# Reading a nanobody's interface with ribosome-binding factor A

The starting design is a nanobody whose three CDR loops sit against strands, a helix and adjoining loops of ribosome-binding factor A from Eubacteriaceae. All structures and outcomes here are computed rather than measured, so real binding may differ.

Target sequence: MAKNRINKINETIKQELSSLIRKNIKDPRLTELISVMKVDTTGDLRYAKVYISIFDTDEKKAQAIDILNKAAGFLRKNVGKTLKTHYTPELIFVLDDSIEYGAHIDEVIRKLHKDSQE

Starting nanobody: EVQLVESGGGLVQPGGSLRLSCAASGFNLRLYGMSWVRQAPGKGLEWVATIYGFKGLIDYVDSVKGRFTISRDNAKKSLYLQMNSLRAEDTAVYYCARESSGRDPFSYRGQGTLVTVSS

The predicted pose of the binder on its target:
Amino acid sequence: MAKNRINKINETIKQELSSLIRKNIKDPRLTELISVMKVDTTGDLRYAKVYISIFDTDEKKAQAIDILNKAAGFLRKNVGKTLKTHYTPELIFVLDDSIEYGAHIDEVIRKLHKDSQE
Amino acid sequence: EVQLVESGGGLVQPGGSLRLSCAASGFNLRLYGMSWVRQAPGKGLEWVATIYGFKGLIDYVDSVKGRFTISRDNAKKSLYLQMNSLRAEDTAVYYCARESSGRDPFSYRGQGTLVTVSS
């Protein structure tokens, strides 16, 4: 399968999952703090690794990943409505903390400036 | 505190076997993609194998398929690499890594364990 086609599939899955998580998972612990960072689909389209960034405690991160993986079938079916492939990849959700550090630092800085200027 | 400690390296003849272990602490191993990467003398890091999160999906670089087996024990917080039919080209320092989507996907890794395959 061409590398360009896999990249387009990855971007479609990323966009659809971001939308689905915001609209269809109503747990407030999940919807405000979760970002889909990257999607890596295998060349045979059997699996897609979905990297998830969560700005919360380790306990809440584990809880969110467990919820997403339990909902993977629902999410896969809805993503499949948009994909133009014969087979929709199975979704595997994993943590990714690369963005958490930068976003945390920015939040701290924002709070300090806000407290000072208000 | 995140720690990864590799062990099980050594000197082995071509055709031999080794089993590498990685003790992980400070995080929940099952929530991340976990990888073995290696660095041969004078070369950069090469990805070897990954076991993915919840379902334990596994992938290998082509050069080790059929010879190496990645596994994990989430309860013991351990990652393993069974290496069979070793070749001189497998000589490297092997690292256990926790993957990320960032610029350096293998930045969370231990100090490594040396595997030397030589007659």

CDR1 meets the target's helix around A62 and its strand at L95, CDR2 rests on target Y47 and K49, and CDR3 reaches target K49, Y51, D96 and D97. Numbering runs sequentially along each chain and follows no antibody scheme. Each round is compared with the parent sequence, the best design up to that point.

## Round 1

What happens with S101R+G102L in CDR3, where S101 touches target Y51 and hydrogen-bonds to D96, and G102 grazes target S98?

Predicted affinity decreases, and the variant cannot be placed reliably. Two bulky side chains may crowd this loop, though neither can be blamed individually.

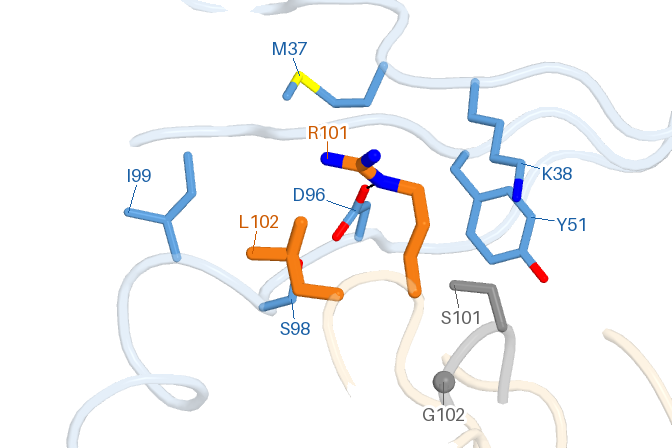
S101R+G102L near target Y51, D96 and S98, with old side chains gray, new ones orange and target residues blue. These views use one predicted model apiece and draw its polar contacts as dashes; the text goes by what most predictions agree on, which may be fewer bonds.

## Round 2

How does Y52R fare, replacing a CDR2 ring that lies against target K49?

It is expected to hurt. The binding geometry becomes uncertain, but a positive arginine beside a lysine plausibly brings repulsion.

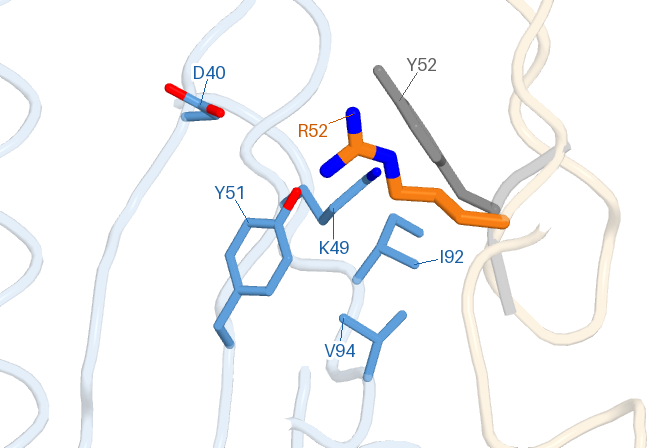
Y52R overlaid on the parent's pose, near target K49, I92 and V94.

## Round 3

What does L31E do in CDR1, where leucine nestles against target A62, I65 and L95 and shares a backbone hydrogen bond with L95?

The modelled interaction gets weaker, with no dependable pose. This hydrophobic patch is probably a costly place to bury a charge.

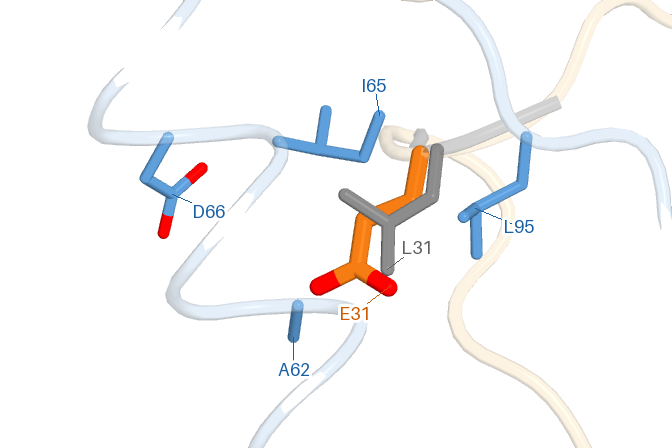
L31E overlaid on the parent's pose, near target A62, I65, D66 and L95.

## Round 4

What follows from Y32P, at a CDR1 tyrosine resting on target L95?

The mutation is predicted to diminish binding. Its contacts are unresolved, but proline removes the aromatic ring and may distort the backbone next to the binder's L31.

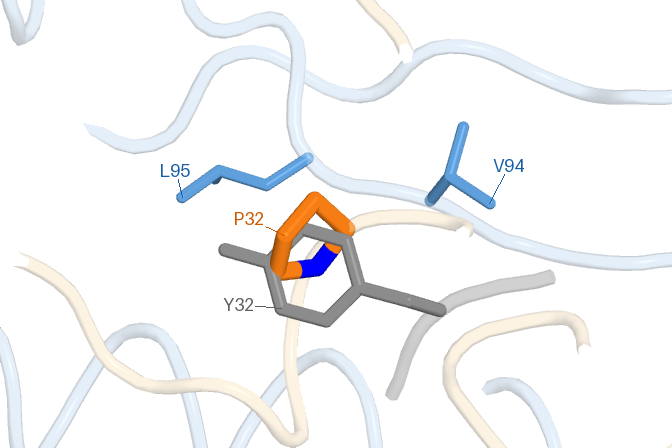
Y32P beside target V94 and L95.

## Round 5

How does G33E+R98K compare, given that G33 in CDR1 skims target V94 and R98 in CDR3 forms a salt bridge with target D97?

The pair is inferior by the score and yields no trustworthy placement. Glutamate might not fit where glycine does, or lysine might bridge less well; the effects cannot be separated.

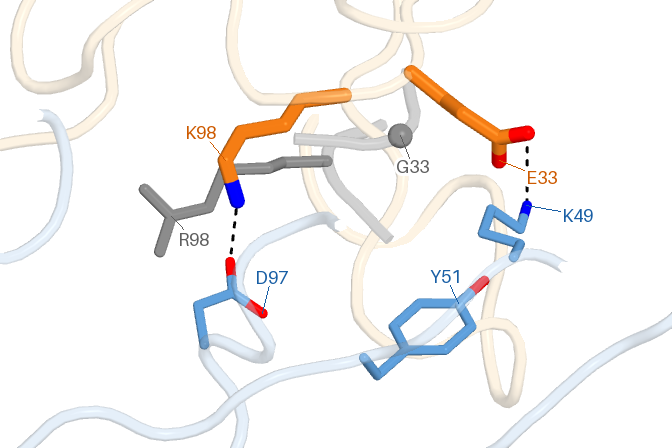
G33E+R98K with target K49, Y51 and D97.

## Round 6

What comes of L57W, which enlarges a CDR2 side chain touching target Y47?

Predicted affinity increases, and L57W enters the parent sequence. Tryptophan lies against target I92, while the binder's Y52 gains contact with target V94. Better coverage of these hydrophobic strand residues likely accounts for the gain.

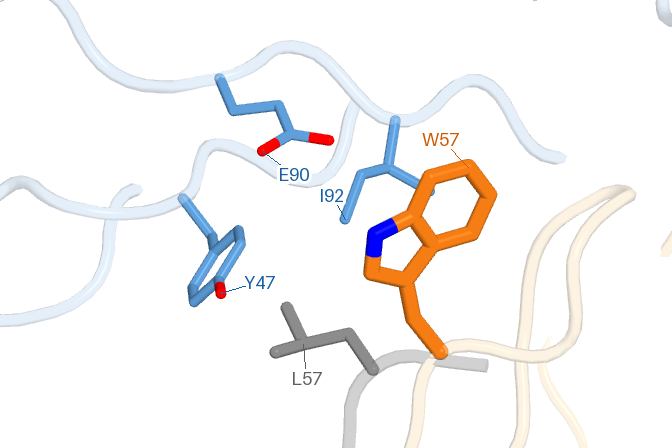
L57W with target Y47, E90 and I92.

## Round 7

What about L31R, putting a positive charge in place of the leucine against target A62, I65 and L95?

Predicted affinity decreases sharply, and no clear pose emerges. Since both charges do poorly here, the patch appears to need a nonpolar partner.

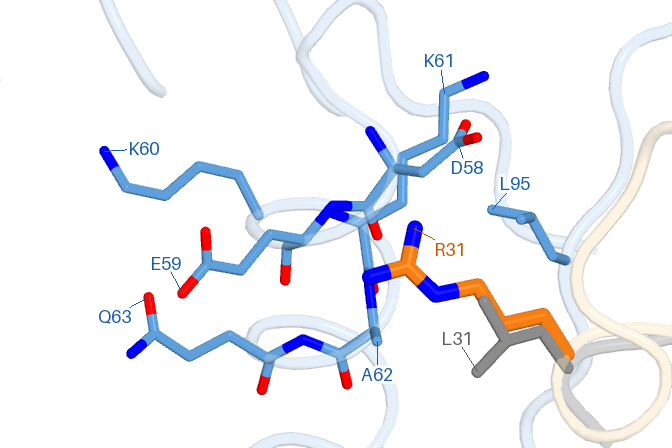
L31R overlaid on the parent's pose, near target D58, E59, A62 and L95.

## Round 8

What is the effect of N28I+F54D, when N28 in CDR1 only brushes target A62 and F54 in CDR2 leans on target N69?

The modelled interaction gets stronger, and both mutations are carried forward. I28 contacts target D58, whereas D54 sits near the like charge of target D66. The added packing may outweigh that repulsion, but neither mutation is tested alone.

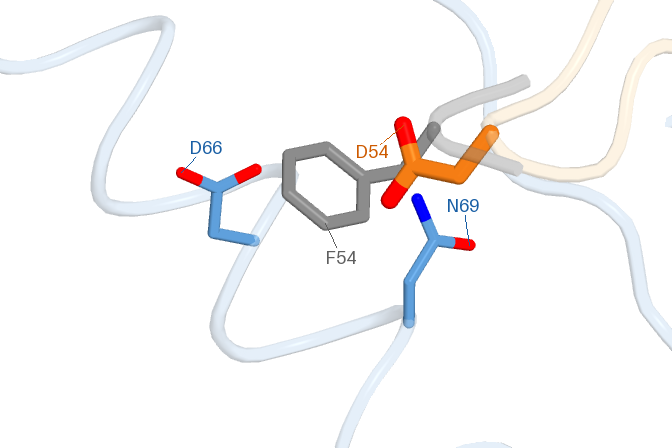
F54D beside target D66 and N69.

## Round 9

Where does W57V lead, shrinking a tryptophan that now touches both target Y47 and I92?

It is predicted to boost binding greatly and joins the parent sequence. Valine keeps both contacts, and the binder's K55 gains a salt bridge with target E90, although I28 leaves target D58. A compact, branched side chain may let CDR2 settle better than either leucine or tryptophan does.

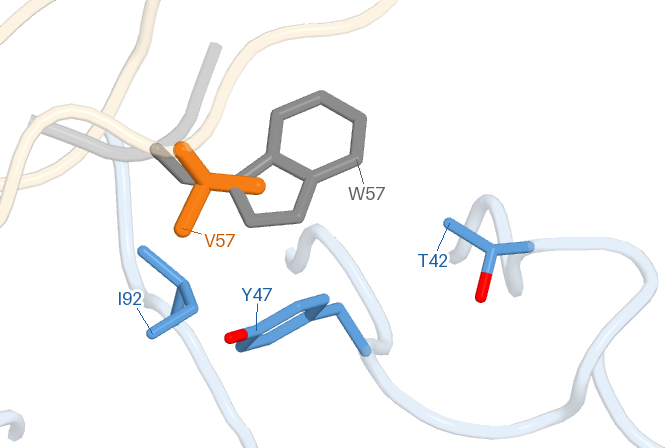
W57V among target T42, Y47 and I92.

## Round 10

How does G53P+S100Y perform, with G53 in CDR2 just reaching target I92 and S100 in CDR3 lightly touching target Y51, D96 and S98?

It is far inferior by the score. P53 meets target V94 and Y100 meets target D96 and S98. Among other shifts, the binder's Y52 gains a hydrogen bond to target K49 but loses I92 and V94. That lost packing, or strain from proline, may outweigh the added contacts, though either mutation could be responsible.

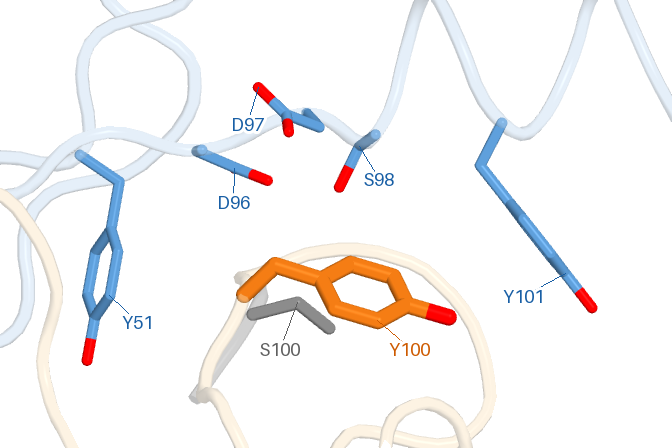
S100Y near target Y51, D96, D97 and S98.

## Round 11

What does S100N do alone, at that same loosely engaged serine near target Y51, D96 and S98?

Predicted affinity is about the same, so the parent sequence keeps serine. Asparagine makes fuller contact with target S98, apparently to little benefit.

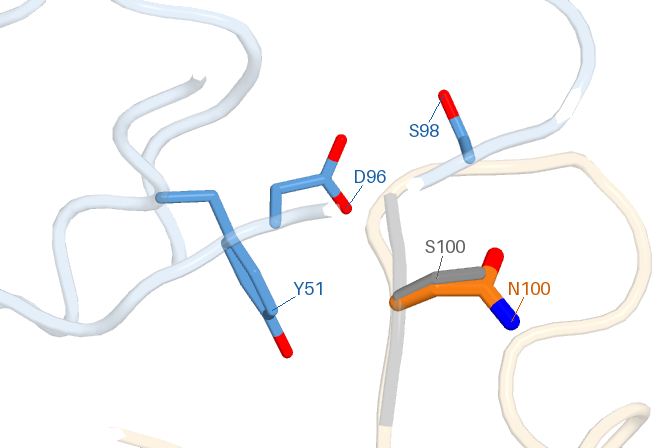
S100N with target Y51, D96 and S98.

## Round 12

What results from Y52N+S100G, replacing both that serine and the ring that spans target K49, I92 and V94?

The modelled interaction gets much weaker. N52 touches and hydrogen-bonds to target K49 but misses I92 and V94, and G100 makes only glancing contacts. Hydrogen bonds from binder E99 to target Y51 and from binder S101 to target S98 also disappear. Loss of the ring is the likelier cause, though this pair alone cannot establish it.

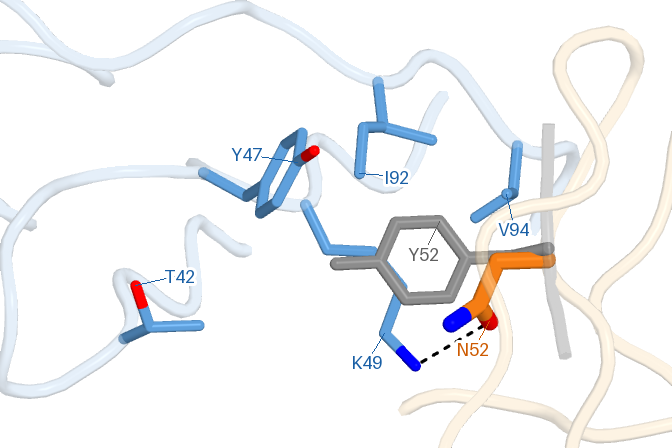
Y52N near target Y47, K49, I92 and V94.

## Round 13

How does the design respond to E99A, at a CDR3 glutamate that forms a salt bridge with target K49 and a hydrogen bond with Y51?

The mutation is expected to hurt badly. Alanine scarcely reaches target Y51 and D97. The binder's Y52 also loses target I92 and V94, and S101 loses its bond to target S98, suggesting that glutamate helps position its neighbors.

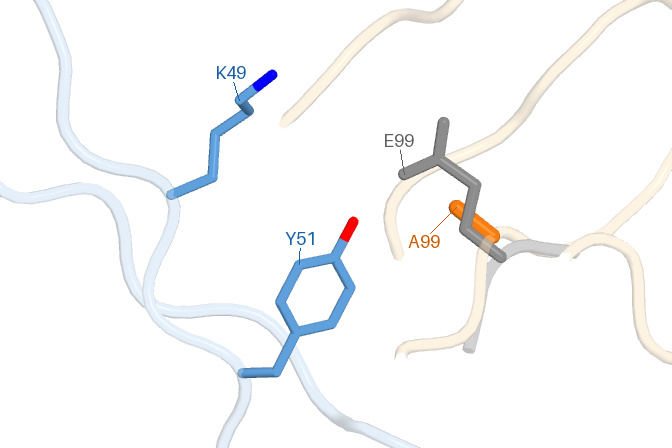
E99A facing target K49 and Y51.

## Round 14

What happens when S100G comes by itself, removing the side chain that skirts target Y51, D96 and S98?

The score holds roughly level, and the parent sequence stays. Glycine still brushes target Y51 and D96. This points to Y52N as the main source of the decline in round 12.

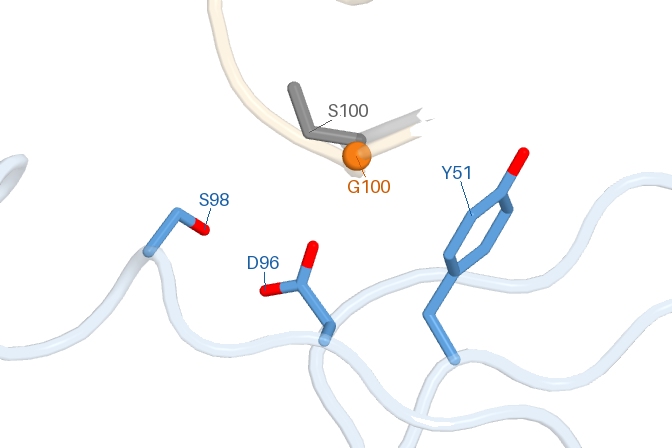
S100G near target Y51, D96 and S98.

## Round 15

How does Y32H turn out, exchanging the ring on target L95 for a smaller one?

The modelled interaction is essentially unchanged, and tyrosine is retained. Histidine also rests on L95. Set beside the proline result, this suggests that either aromatic ring serves.

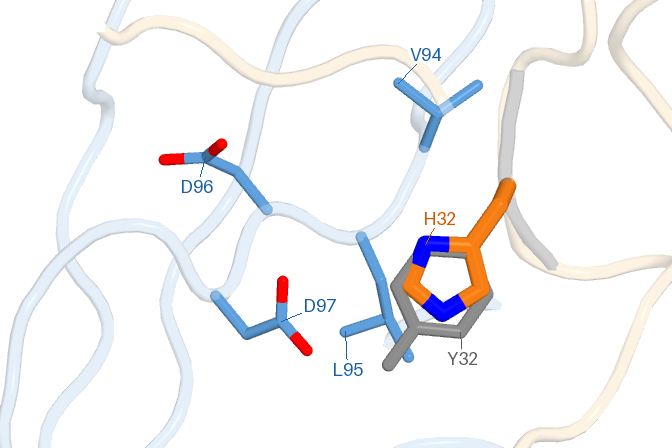
Y32H beside target V94, L95, D96 and D97.

## Round 16

What does S101G change, given that serine touches target K38 and Y51 and hydrogen-bonds to D96 and S98?

Predicted affinity hardly moves, and the mutation is not adopted. Glycine keeps only a backbone hydrogen bond to target D96, so the serine side chain seems dispensable despite its contacts.

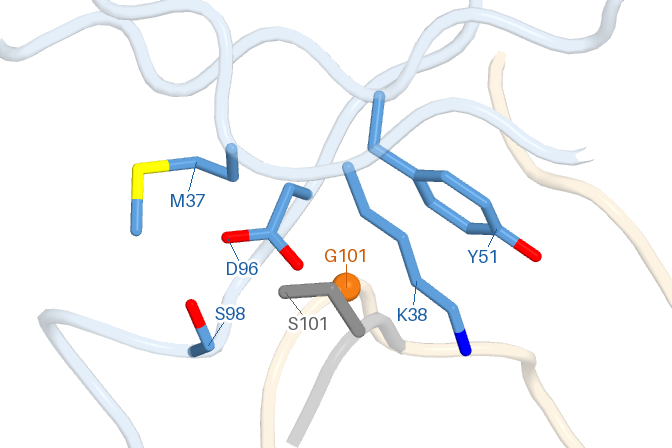
S101G among target K38, Y51, D96 and S98.

## Round 17

What about E99V, a nonpolar replacement for the glutamate paired with target K49 and Y51?

It is predicted to diminish binding severely. Valine lies against target Y51 but offers neither the salt bridge nor the hydrogen bond. Binder I28 regains target D58, while Y52 loses target I92. As with alanine, the missing carboxylate is the likely problem.

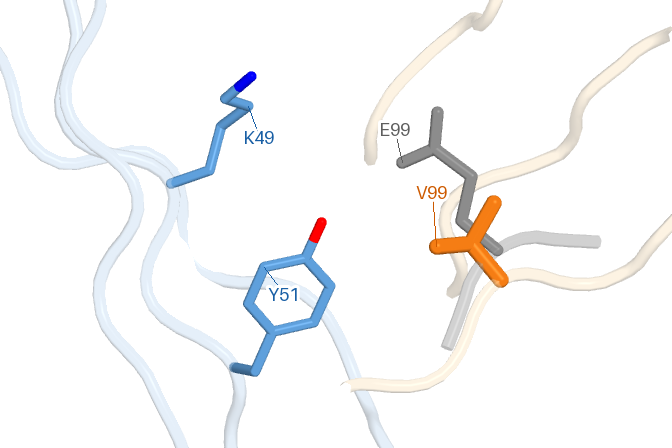
E99V facing target K49 and Y51.

## Which design ranks highest?

The round 9 design, N28I+F54D+L57V relative to the start, is the best overall. It is far superior to the starting nanobody by the score, and its interface is predicted with confidence.

Final nanobody: EVQLVESGGGLVQPGGSLRLSCAASGFILRLYGMSWVRQAPGKGLEWVATIYGDKGVIDYVDSVKGRFTISRDNAKKSLYLQMNSLRAEDTAVYYCARESSGRDPFSYRGQGTLVTVSS

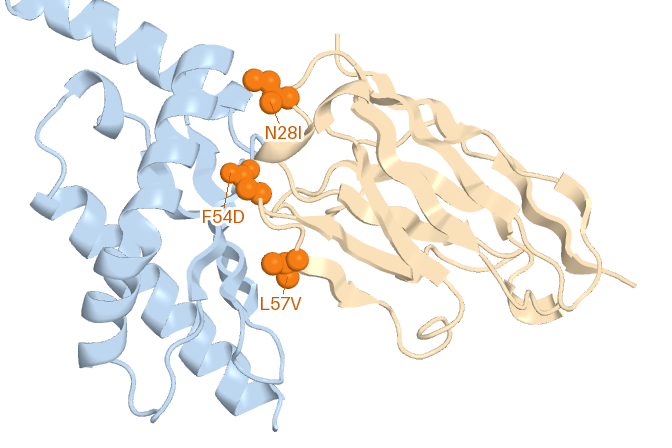
The whole final complex, with the target pale blue, the binder pale orange and the side chains of N28I+F54D+L57V as orange spheres.

## What does this target want from a binder?

The predictions favor hydrophobic packing bordered by complementary charges. Three binder positions appear to carry the interface: a nonpolar L31 against target A62, I65 and L95; an aromatic Y52 across target K49, I92 and V94; and an acidic E99 paired with target K49 and Y51. At binder position 57, compact valine suits target Y47 and I92 best, followed by tryptophan and then leucine.

The top design also has salt bridges from binder R30, K55 and R98 to target D66, E90 and D97, respectively, though none is tested in isolation. Its I28 and D54 are supported only as a pair. The binder tolerates histidine at 32, asparagine or glycine at 100, and glycine at 101.

The predictions argue against charge at binder position 31, proline at 32, a positive or small polar residue at 52, and loss of the acid at 99. They also disfavor the combinations that put larger residues at the binder's glycines 33, 53 and 102, although each of those includes a second mutation.